The target is a ubiquitin-like domain-containing protein from Meloidogyne, the root-knot nematodes, and the sequence shown may be just one domain of it.

Target sequence: LLLLKPTARMQMPVLKKHPWIPLAQGIIQVIVKDTYRDSKMAIQMQPNDTILGLKNKIAERNGVSTDTQRLVFRGQQLENNYTLSHYNIVDNTSVDLVMRCQGGEI

The binder is a nanobody, which starts as: QVQLVESGGGLVQAGGTLKLSCAASGSISSLDRLAWYRQAPGKQRELVASIYSEGLTVYADSVKGRFTISKDNAENTLYLRMNSLKPEDTAVYYCKADEYYPGGDEDYWGQGTQVTVSS

Modelled complex:
């Protein structure tokens, strides 16, 4: 529950709808923020899934190839071959999507 | 919670320079990401630049090499220095701050400051 943001911020919890209901133990919801348009998508994952696995699911939603995706978490660019659990990405964790066409120099 | 107030906008000739400021009502050192967005009339809002607490910066292709984002934690202020301004940079510029929490995030927006670049 992140309603630790004060009672005055009710919209985030209301917008977290039914699609996040886990079917089994261990499924987590990763919130992917498209920083260019400031929009969000929720993607269901397992902690042992790789970052490349997450990028593949993002590509299924928005059509952007995994080669152009950069994912940033706590200021760190995430590398394809590591798992979500390696980065301590847990349920309802936000990860920033930064695409090459947005001007990243890396 | 954090309140953000932008200043420094105005009318400037093409090729000119402006420096935008965004004053925060609280400490910015604990904020995970600070950013400038802009919106021109009839267009969608778009990212201009971001700076993360760990120092990573990201720029939109259209401004790379001309704009510089920076922050001053002691003064709780975010900056955008805009050089070589073009008419297509005309827009309302918004300051944004993000805090990331387990289970959800908080974001804060300023009210915006107008930048107009005349040819």
């Amino acid at each position: 529950l992140l309603l630790l943001k004060p009672t005055a911020r009710m919209q985030m919890p209301v917008l977290k709808k039914h699609p996040w209901i886990p079917l089994a133990q261990g499924i987590i919801q990763v919130i992917v923020k498209d920083t260019y348009r400031d929009s969000k998508m929720a993607i269901q994952m397992q902690p042992n899934d790789t970052i490349l696995g997450l990028k593949n699911k993002i590509a299924e939603r928005n059509g952007v190839s995994t080669d152009t995706q950069r994912l940033v978490f706590r200021g760190q660019q995430l590398e394809n071959n590591y798992t979500l659990s390696h980065y301590n990405i847990v349920d309802n964790t936000s990860v920033d999507l930064v695409m090459r066409c947005q001007g990243g120099e890396i | 919670q954090v309140q953000l107030v932008e200043s420094g906008g105005g009318l400037v000739q093409a090729g000119g320079t402006l420096k935008l400021s965004c004053a925060a009502s609280g400490s910015i050192s604990s904020l995970d990401r600070l950013a400038w967005y802009r919106q021109a009339p009839g267009k969608q809002r778009e990212l201009v630049a971001s700076i993360y607490s760990e120092g990573l910066t990201v720029y939109a292709d259209s401004v790379k090499g001309r704009f510089t984002i920076s922050k001053d934690n002691a003064e709780n202020t975010l900056y955008l220095r805009m050089n070589s301004l073009k008419p297509e940079d005309t827009a309302v510029y918004y300051c944004k701050a993000d805090e990331y929490y387990p289970g959800g995030d908080e974001d804060y927006w300023g009210q915006g400051t107008q930048v107009t670049v005349s040819s």

The site spans strands and neighbouring loops of the target. It includes the charged Lys33, Asp38 and Asp96, the nonpolar Val72, Phe73 and Val98, and loops around Tyr36, Gly75 and Asn92. Numbering runs sequentially along each chain rather than by an antibody scheme.

All structures and binding effects here are predicted by computation, and none is an experimental result. Each variant is made from, and compared with, the best design so far, called the template.

## Leucine at 52

What happens with Y52L in the binder's CDR2? Predicted binding is far weaker, and no reliable pose emerges. Tyr52 rests against the target's Val72, Gly75 and Asp96 and hydrogen-bonds to Asp96. Leucine is hydrophobic but has neither the flat ring nor the hydroxyl, so it probably cannot serve this partly nonpolar, partly charged patch.

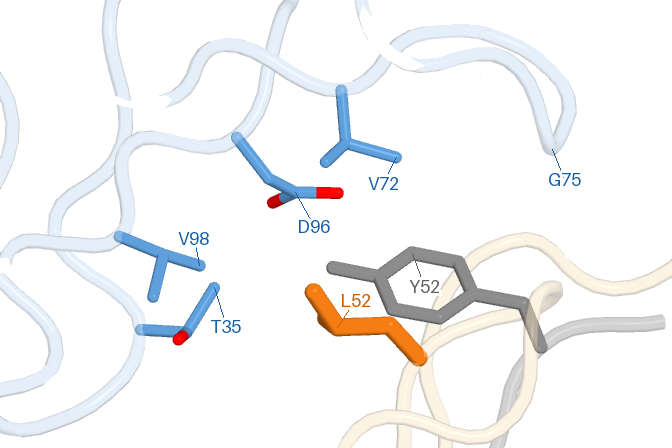
Y52L near target Val72, Gly75 and Asp96, with the old side chain gray, the new one orange and target residues blue. Throughout, dashed lines are the polar contacts of just the one model drawn; only those that persist from model to model count as bonds in the text.

## Positions 33 and 102

How does R33N/P102L, spanning CDR1 and CDR3, fare? It ranks far worse, with no dependable placement on the target. The binder's Arg33 lies against target Thr35, though close to the like-charged Lys33, while Pro102 has no steady contact. Asparagine shortens the first side chain and leucine frees the backbone at the second, but either could be responsible.

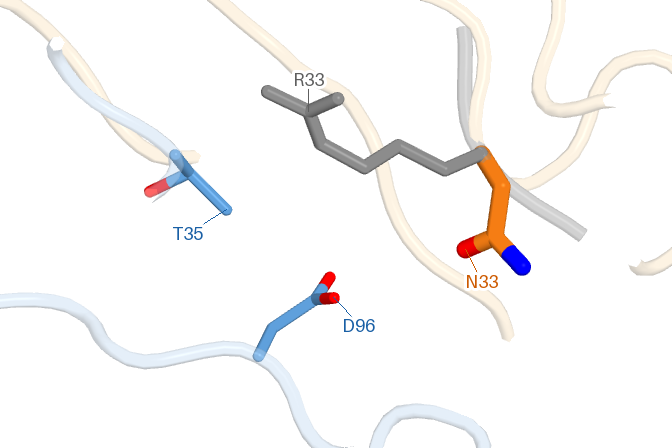
R33N, laid onto the template's pose, near target Thr35 and Asp96.

## Positions 98 and 101

What does D98W/Y101L do in CDR3? The modelled interface deteriorates sharply, leaving the pose uncertain. The binder's Asp98 forms a salt bridge with target Lys33, whereas Tyr101 has no consistent partner. Replacing that acid with a bulky neutral ring is the likelier cause, although the pair does not isolate it.

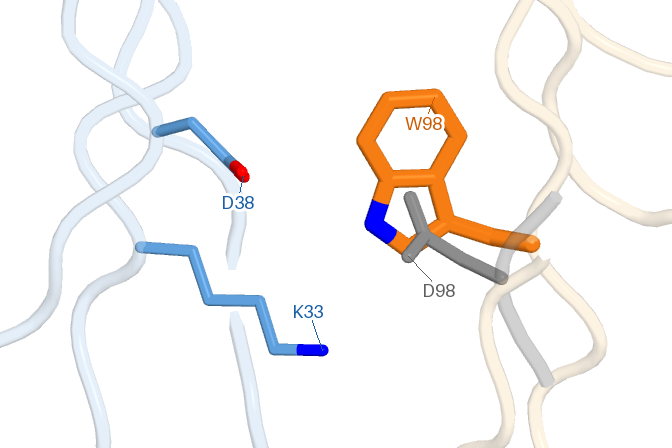
D98W near target Lys33 and Asp38.

## Phenylalanine at 101

Does Y101F, which removes only a hydroxyl, make a difference? Predicted binding is essentially unchanged. Neither ring at this binder position holds a steady contact, so the hydroxyl appears dispensable. The pose shifts and the binder's Asp61 meets target Cys101, with no net benefit, and the starting design remains the template.

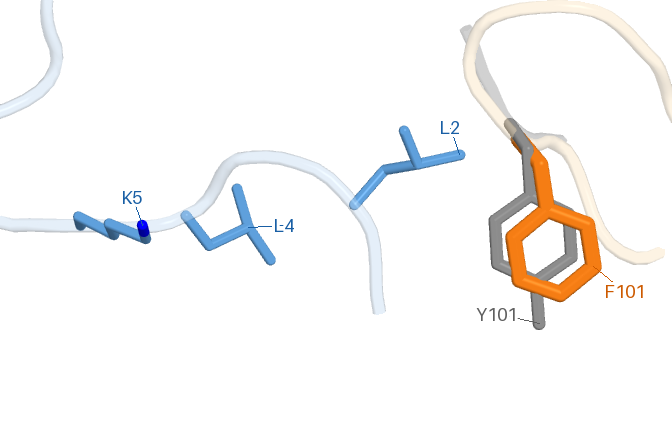
Y101F with target Leu2, Leu4 and Lys5.

## Aspartate at 100

What about Y100D, which adds a charge to CDR3? Computed binding stays about level, and the template is kept. The binder's Tyr100 hydrogen-bonds to target Asp96. In a shifted pose, Asp100 instead forms a salt bridge with target Lys33, but both it and the binder's Asp98 now sit near the negative Asp96. Attraction and repulsion plausibly cancel.

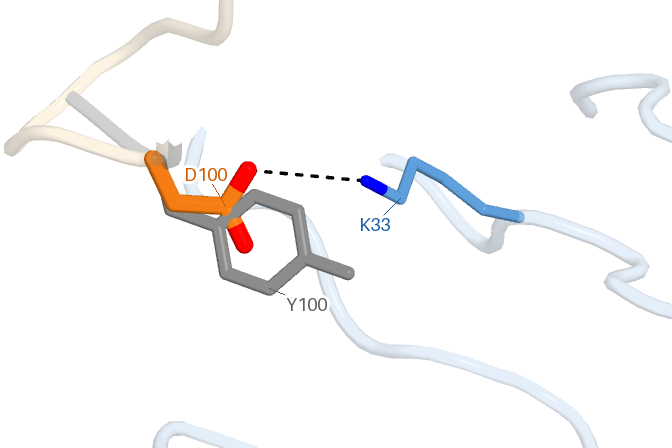
Y100D near target Lys33, with the old binder laid onto the new pose.

## Isoleucine at 101

How does Y101I compare? It ranks about the same and is not adopted. Like tyrosine, isoleucine finds no lasting partner here. The pose moves, bringing the binder's Asp61 against target Cys101 and its Tyr100 against target Lys33. Position 101 evidently needs no aromatic ring, which points further toward D98W as the trouble in the earlier pair.

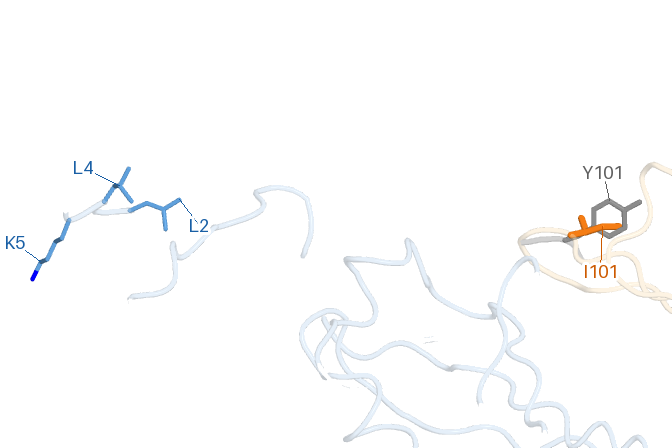
Y101I with target Leu2, Leu4 and Lys5.

## Isoleucine at 99

What follows from E99I in CDR3? Predicted binding is improved, and this variant becomes the template. Neither glutamate nor isoleucine touches the target steadily. The binder's Asp61 gains contact with target Cys101, and its Tyr100 with target Lys33, but Y101I did the same without benefit, so contacts do not explain the gain. Removing a charge from an acidic loop, or favouring a useful loop shape, may help indirectly.

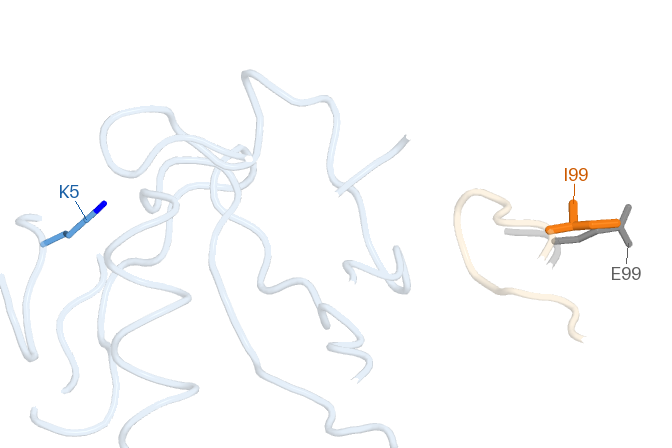
E99I with target Lys5.

## Positions 52 and 56

What is the effect of Y52R/L56I in CDR2? Computed binding goes down steeply, and the nanobody has no convincing pose. In the template, the binder's Tyr52 and Leu56 both lean on target Val72. Arginine could in principle pair with target Asp96, but may cover the nonpolar surface poorly. The earlier leucine result makes losing Tyr52 the main suspect, though L56I may contribute.

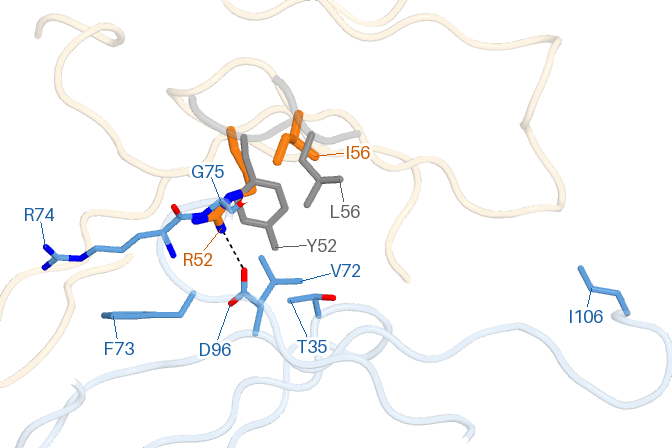
Y52R/L56I near target Val72, Gly75 and Asp96.

## Histidine at 52

Where does Y52H leave the design? Predicted binding is greatly reduced, again without a trustworthy pose. Histidine offers a ring and can hydrogen-bond, but it is shorter and more polar than tyrosine. It probably cannot lie across target Val72 and Gly75 while also reaching Asp96.

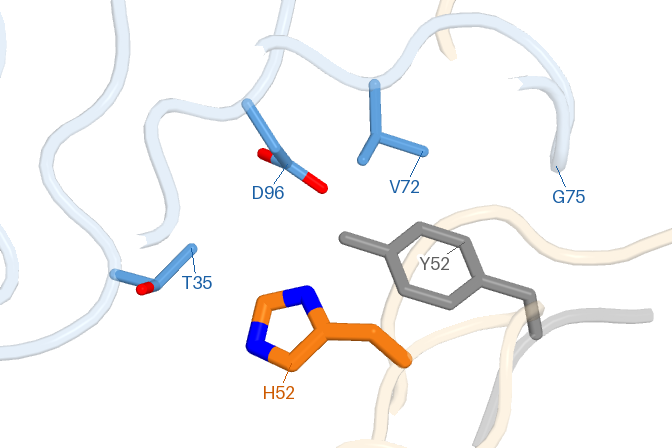
Y52H near target Thr35, Val72, Gly75 and Asp96.

## Histidine at 100

What does the same exchange do in CDR3, as Y100H? The modelled interface improves, and the mutation joins E99I in the template. The binder's Tyr100 contacts and hydrogen-bonds to target Lys33 and Asp96. His100 keeps a bond to Asp96 but settles against Phe73.

The binder's Asp32, Glu54 and Pro102 also gain contacts with target Arg74, Gly75 and Asn88, respectively, while its Leu47, Leu56 and Asp61 lose theirs with Thr35, Val72 and Cys101. The smaller ring seems to let the binder nestle closer to the loop after Phe73.

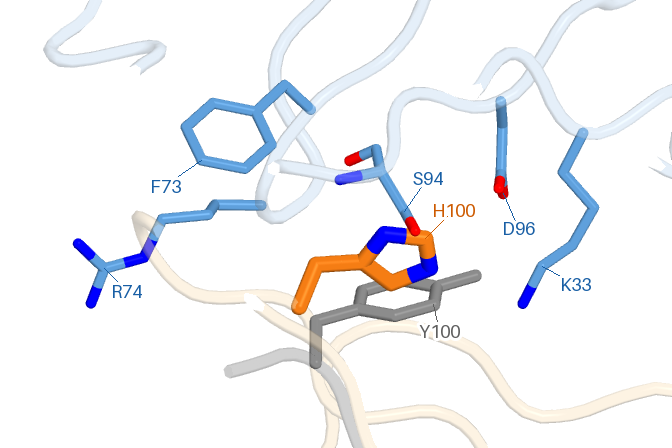
Y100H among target Lys33, Phe73, Arg74, Ser94 and Asp96.

## Positions 102 and 103

How does the CDR3 tip respond to P102Y/G103S? Predicted binding is weaker. The binder's Pro102 touches target Phe73 and Asn88, and Gly103 makes a backbone hydrogen bond to Thr93. Tyr102 keeps both contacts, adds Arg74 and takes over the bond to Thr93, while Ser103 bonds to the backbone of Asp91.

However, the binder's His100 trades its Phe73 contact for a backbone bond to target Arg74, and its Asp32 loses Arg74. The new contacts may come at the cost of a strained turn, with neither mutation singled out.

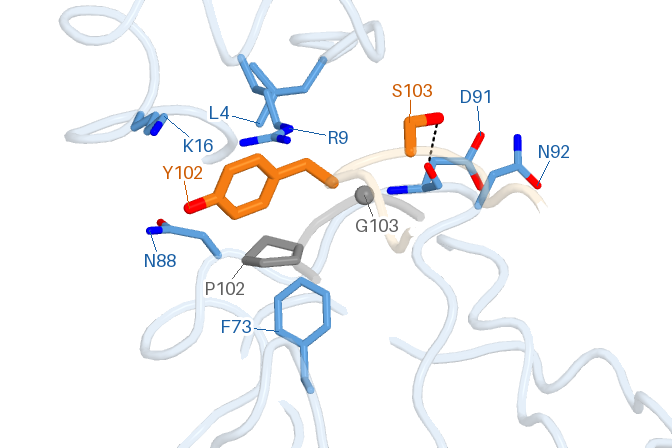
P102Y/G103S near target Phe73, Asn88, Asp91 and Asn92.

## Positions 100 and 104

What comes of H100Q/G104S? Computed binding goes up, and both mutations enter the template. The binder's Gln100 retains histidine's contact with target Phe73 and its bond to Asp96, adding hydrogen bonds to the Arg74 backbone and to both backbone and side chain of Ser94. A flexible amide that can donate and accept bonds suits this polar patch.

Meanwhile, the binder's Gly104 had a backbone-to-backbone bond with target Asn92, and Ser104 only grazes Asn92 and Thr93. Glutamine thus looks like the source of the gain, but it is not tested alone.

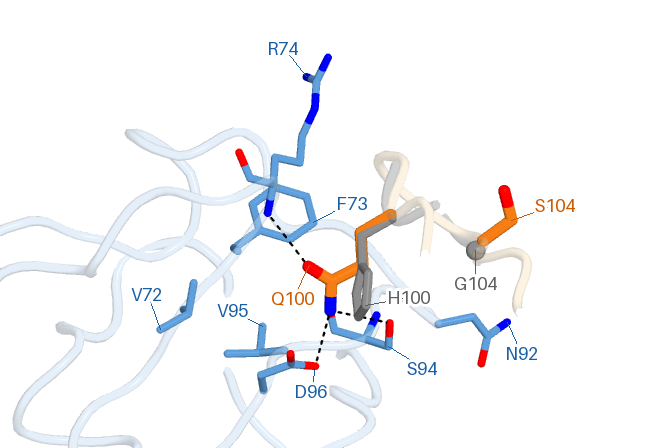
H100Q/G104S near target Phe73, Arg74, Asn92, Ser94 and Asp96.

## Glycine at 102

What happens when P102G loosens the loop? The variant ranks far worse. The binder's Pro102 sits against target Asn88, whereas glycine holds no steady contact. Its Asp32, Tyr37 and Asp61 also lose contacts with target Arg74, Thr35 and Gln102. A regained contact from binder Leu56 to target Val72 and a salt bridge from binder Asp107 to target Lys33 do not compensate. Proline likely both supplies surface and holds the loop in shape.

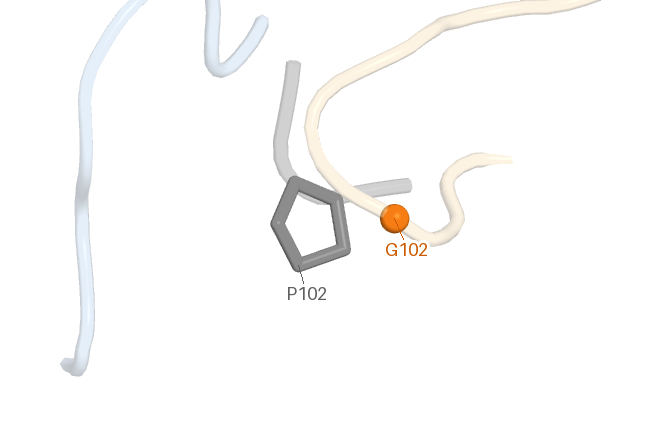
P102G, with the old binder laid onto the new pose and no target residue close enough to draw.

## Positions 52 and 102

And how does Y52N/P102H perform? Predicted binding falls a long way, and no pose can be assigned with confidence. Asparagine is probably too short to reproduce the binder's Tyr52 contacts with target Val72, Gly75 and Asp96, and histidine removes the rigid proline beside target Asn88. Both positions have already proved sensitive, so either or both may account for the drop.

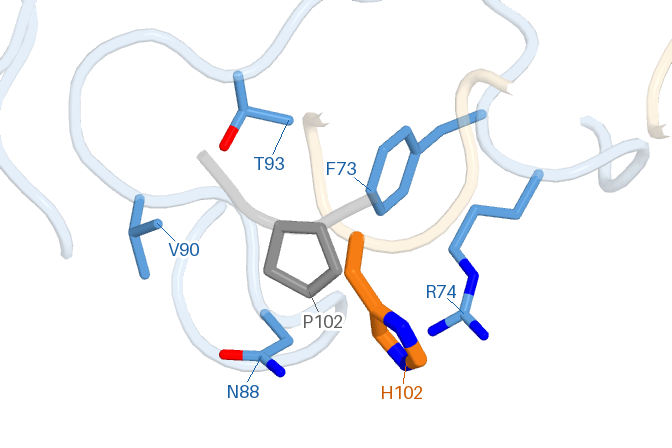
P102H, laid onto the template's pose, near target Phe73, Arg74, Asn88 and Thr93.

## Aspartate at 103

What does G103D do to the turn? Computed binding drops heavily. The backbone bond from the binder's Gly103 to target Thr93 disappears, and Asp103 merely brushes the stretch from Val90 to Thr93. The binder's Pro102 also leaves target Asn88, and its Asp61 leaves Gln102. A side chain may disturb the turn, and a negative one near target Asp91 could add to the cost.

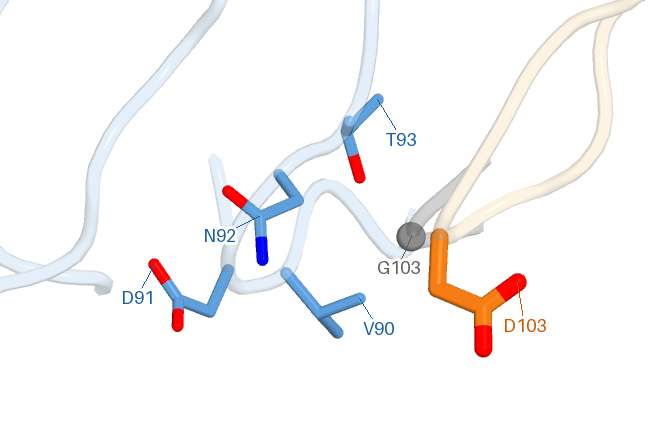
G103D beside target Val90, Asp91, Asn92 and Thr93.

## Serine at 103

How does G103S fare on its own? Predicted binding is reduced, though less than with aspartate. In place of glycine's bond to target Thr93, Ser103 touches Ile31 and Asn92 and bonds backbone to backbone with Asn92.

The binder's Asp32 swaps packing for a salt bridge with target Arg74, and its Leu47 and Leu56 regain Thr35 and Val72. Its Glu54 and Asp61, however, lose Gly75 and Gln102. Even a small side chain seems to reseat the loop unfavourably, which may partly explain P102Y/G103S.

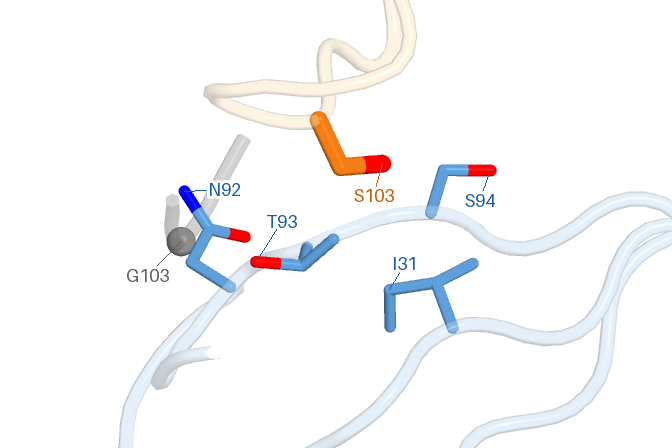
G103S near target Ile31, Asn92, Thr93 and Ser94, with the old binder laid onto the new pose.

## What the target asks of a binder

The best design carries E99I/Y100Q/G104S. It ranks far better than the start, and its interface is predicted with confidence.

Its sequence is: QVQLVESGGGLVQAGGTLKLSCAASGSISSLDRLAWYRQAPGKQRELVASIYSEGLTVYADSVKGRFTISKDNAENTLYLRMNSLKPEDTAVYYCKADIQYPGSDEDYWGQGTQVTVSS

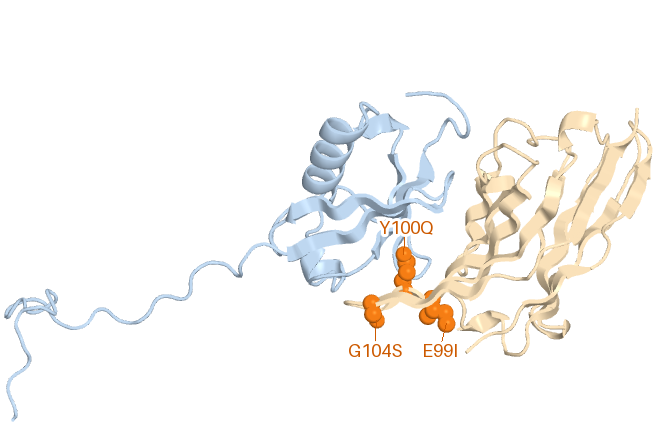
The final complex, with the target pale blue, the binder pale orange and the side chains that differ from the start as orange spheres.

The predictions favor tyrosine at binder position 52, covering target Val72 and Gly75 while bonding to Asp96. At 100 they favor a neutral hydrogen-bonding side chain smaller than tyrosine, with glutamine in the best design linking target Phe73, Arg74, Ser94 and Asp96. Pro102 and Gly103 appear to shape the turn against target Asn88 and Thr93. Isoleucine is preferred to glutamate at 99 without direct contact, and 101 tolerates phenylalanine or isoleucine.

In the final model, the binder's Asp98 and Asp105 pair with target Lys33, its Arg33 with Asp96, and its Arg45 and Lys96 with Asp38. Framework residues Tyr37, Arg45, Glu46 and Leu47 hold the target's loop from Thr35 to Arg37. None of these is mutated alone, so keeping them rests mainly on their contacts.

The predictions argue against replacing Tyr52, giving up the proline at 102, or adding a side chain at 103, especially an acidic one. An acid at 100, so close to target Asp96, brings no predicted gain.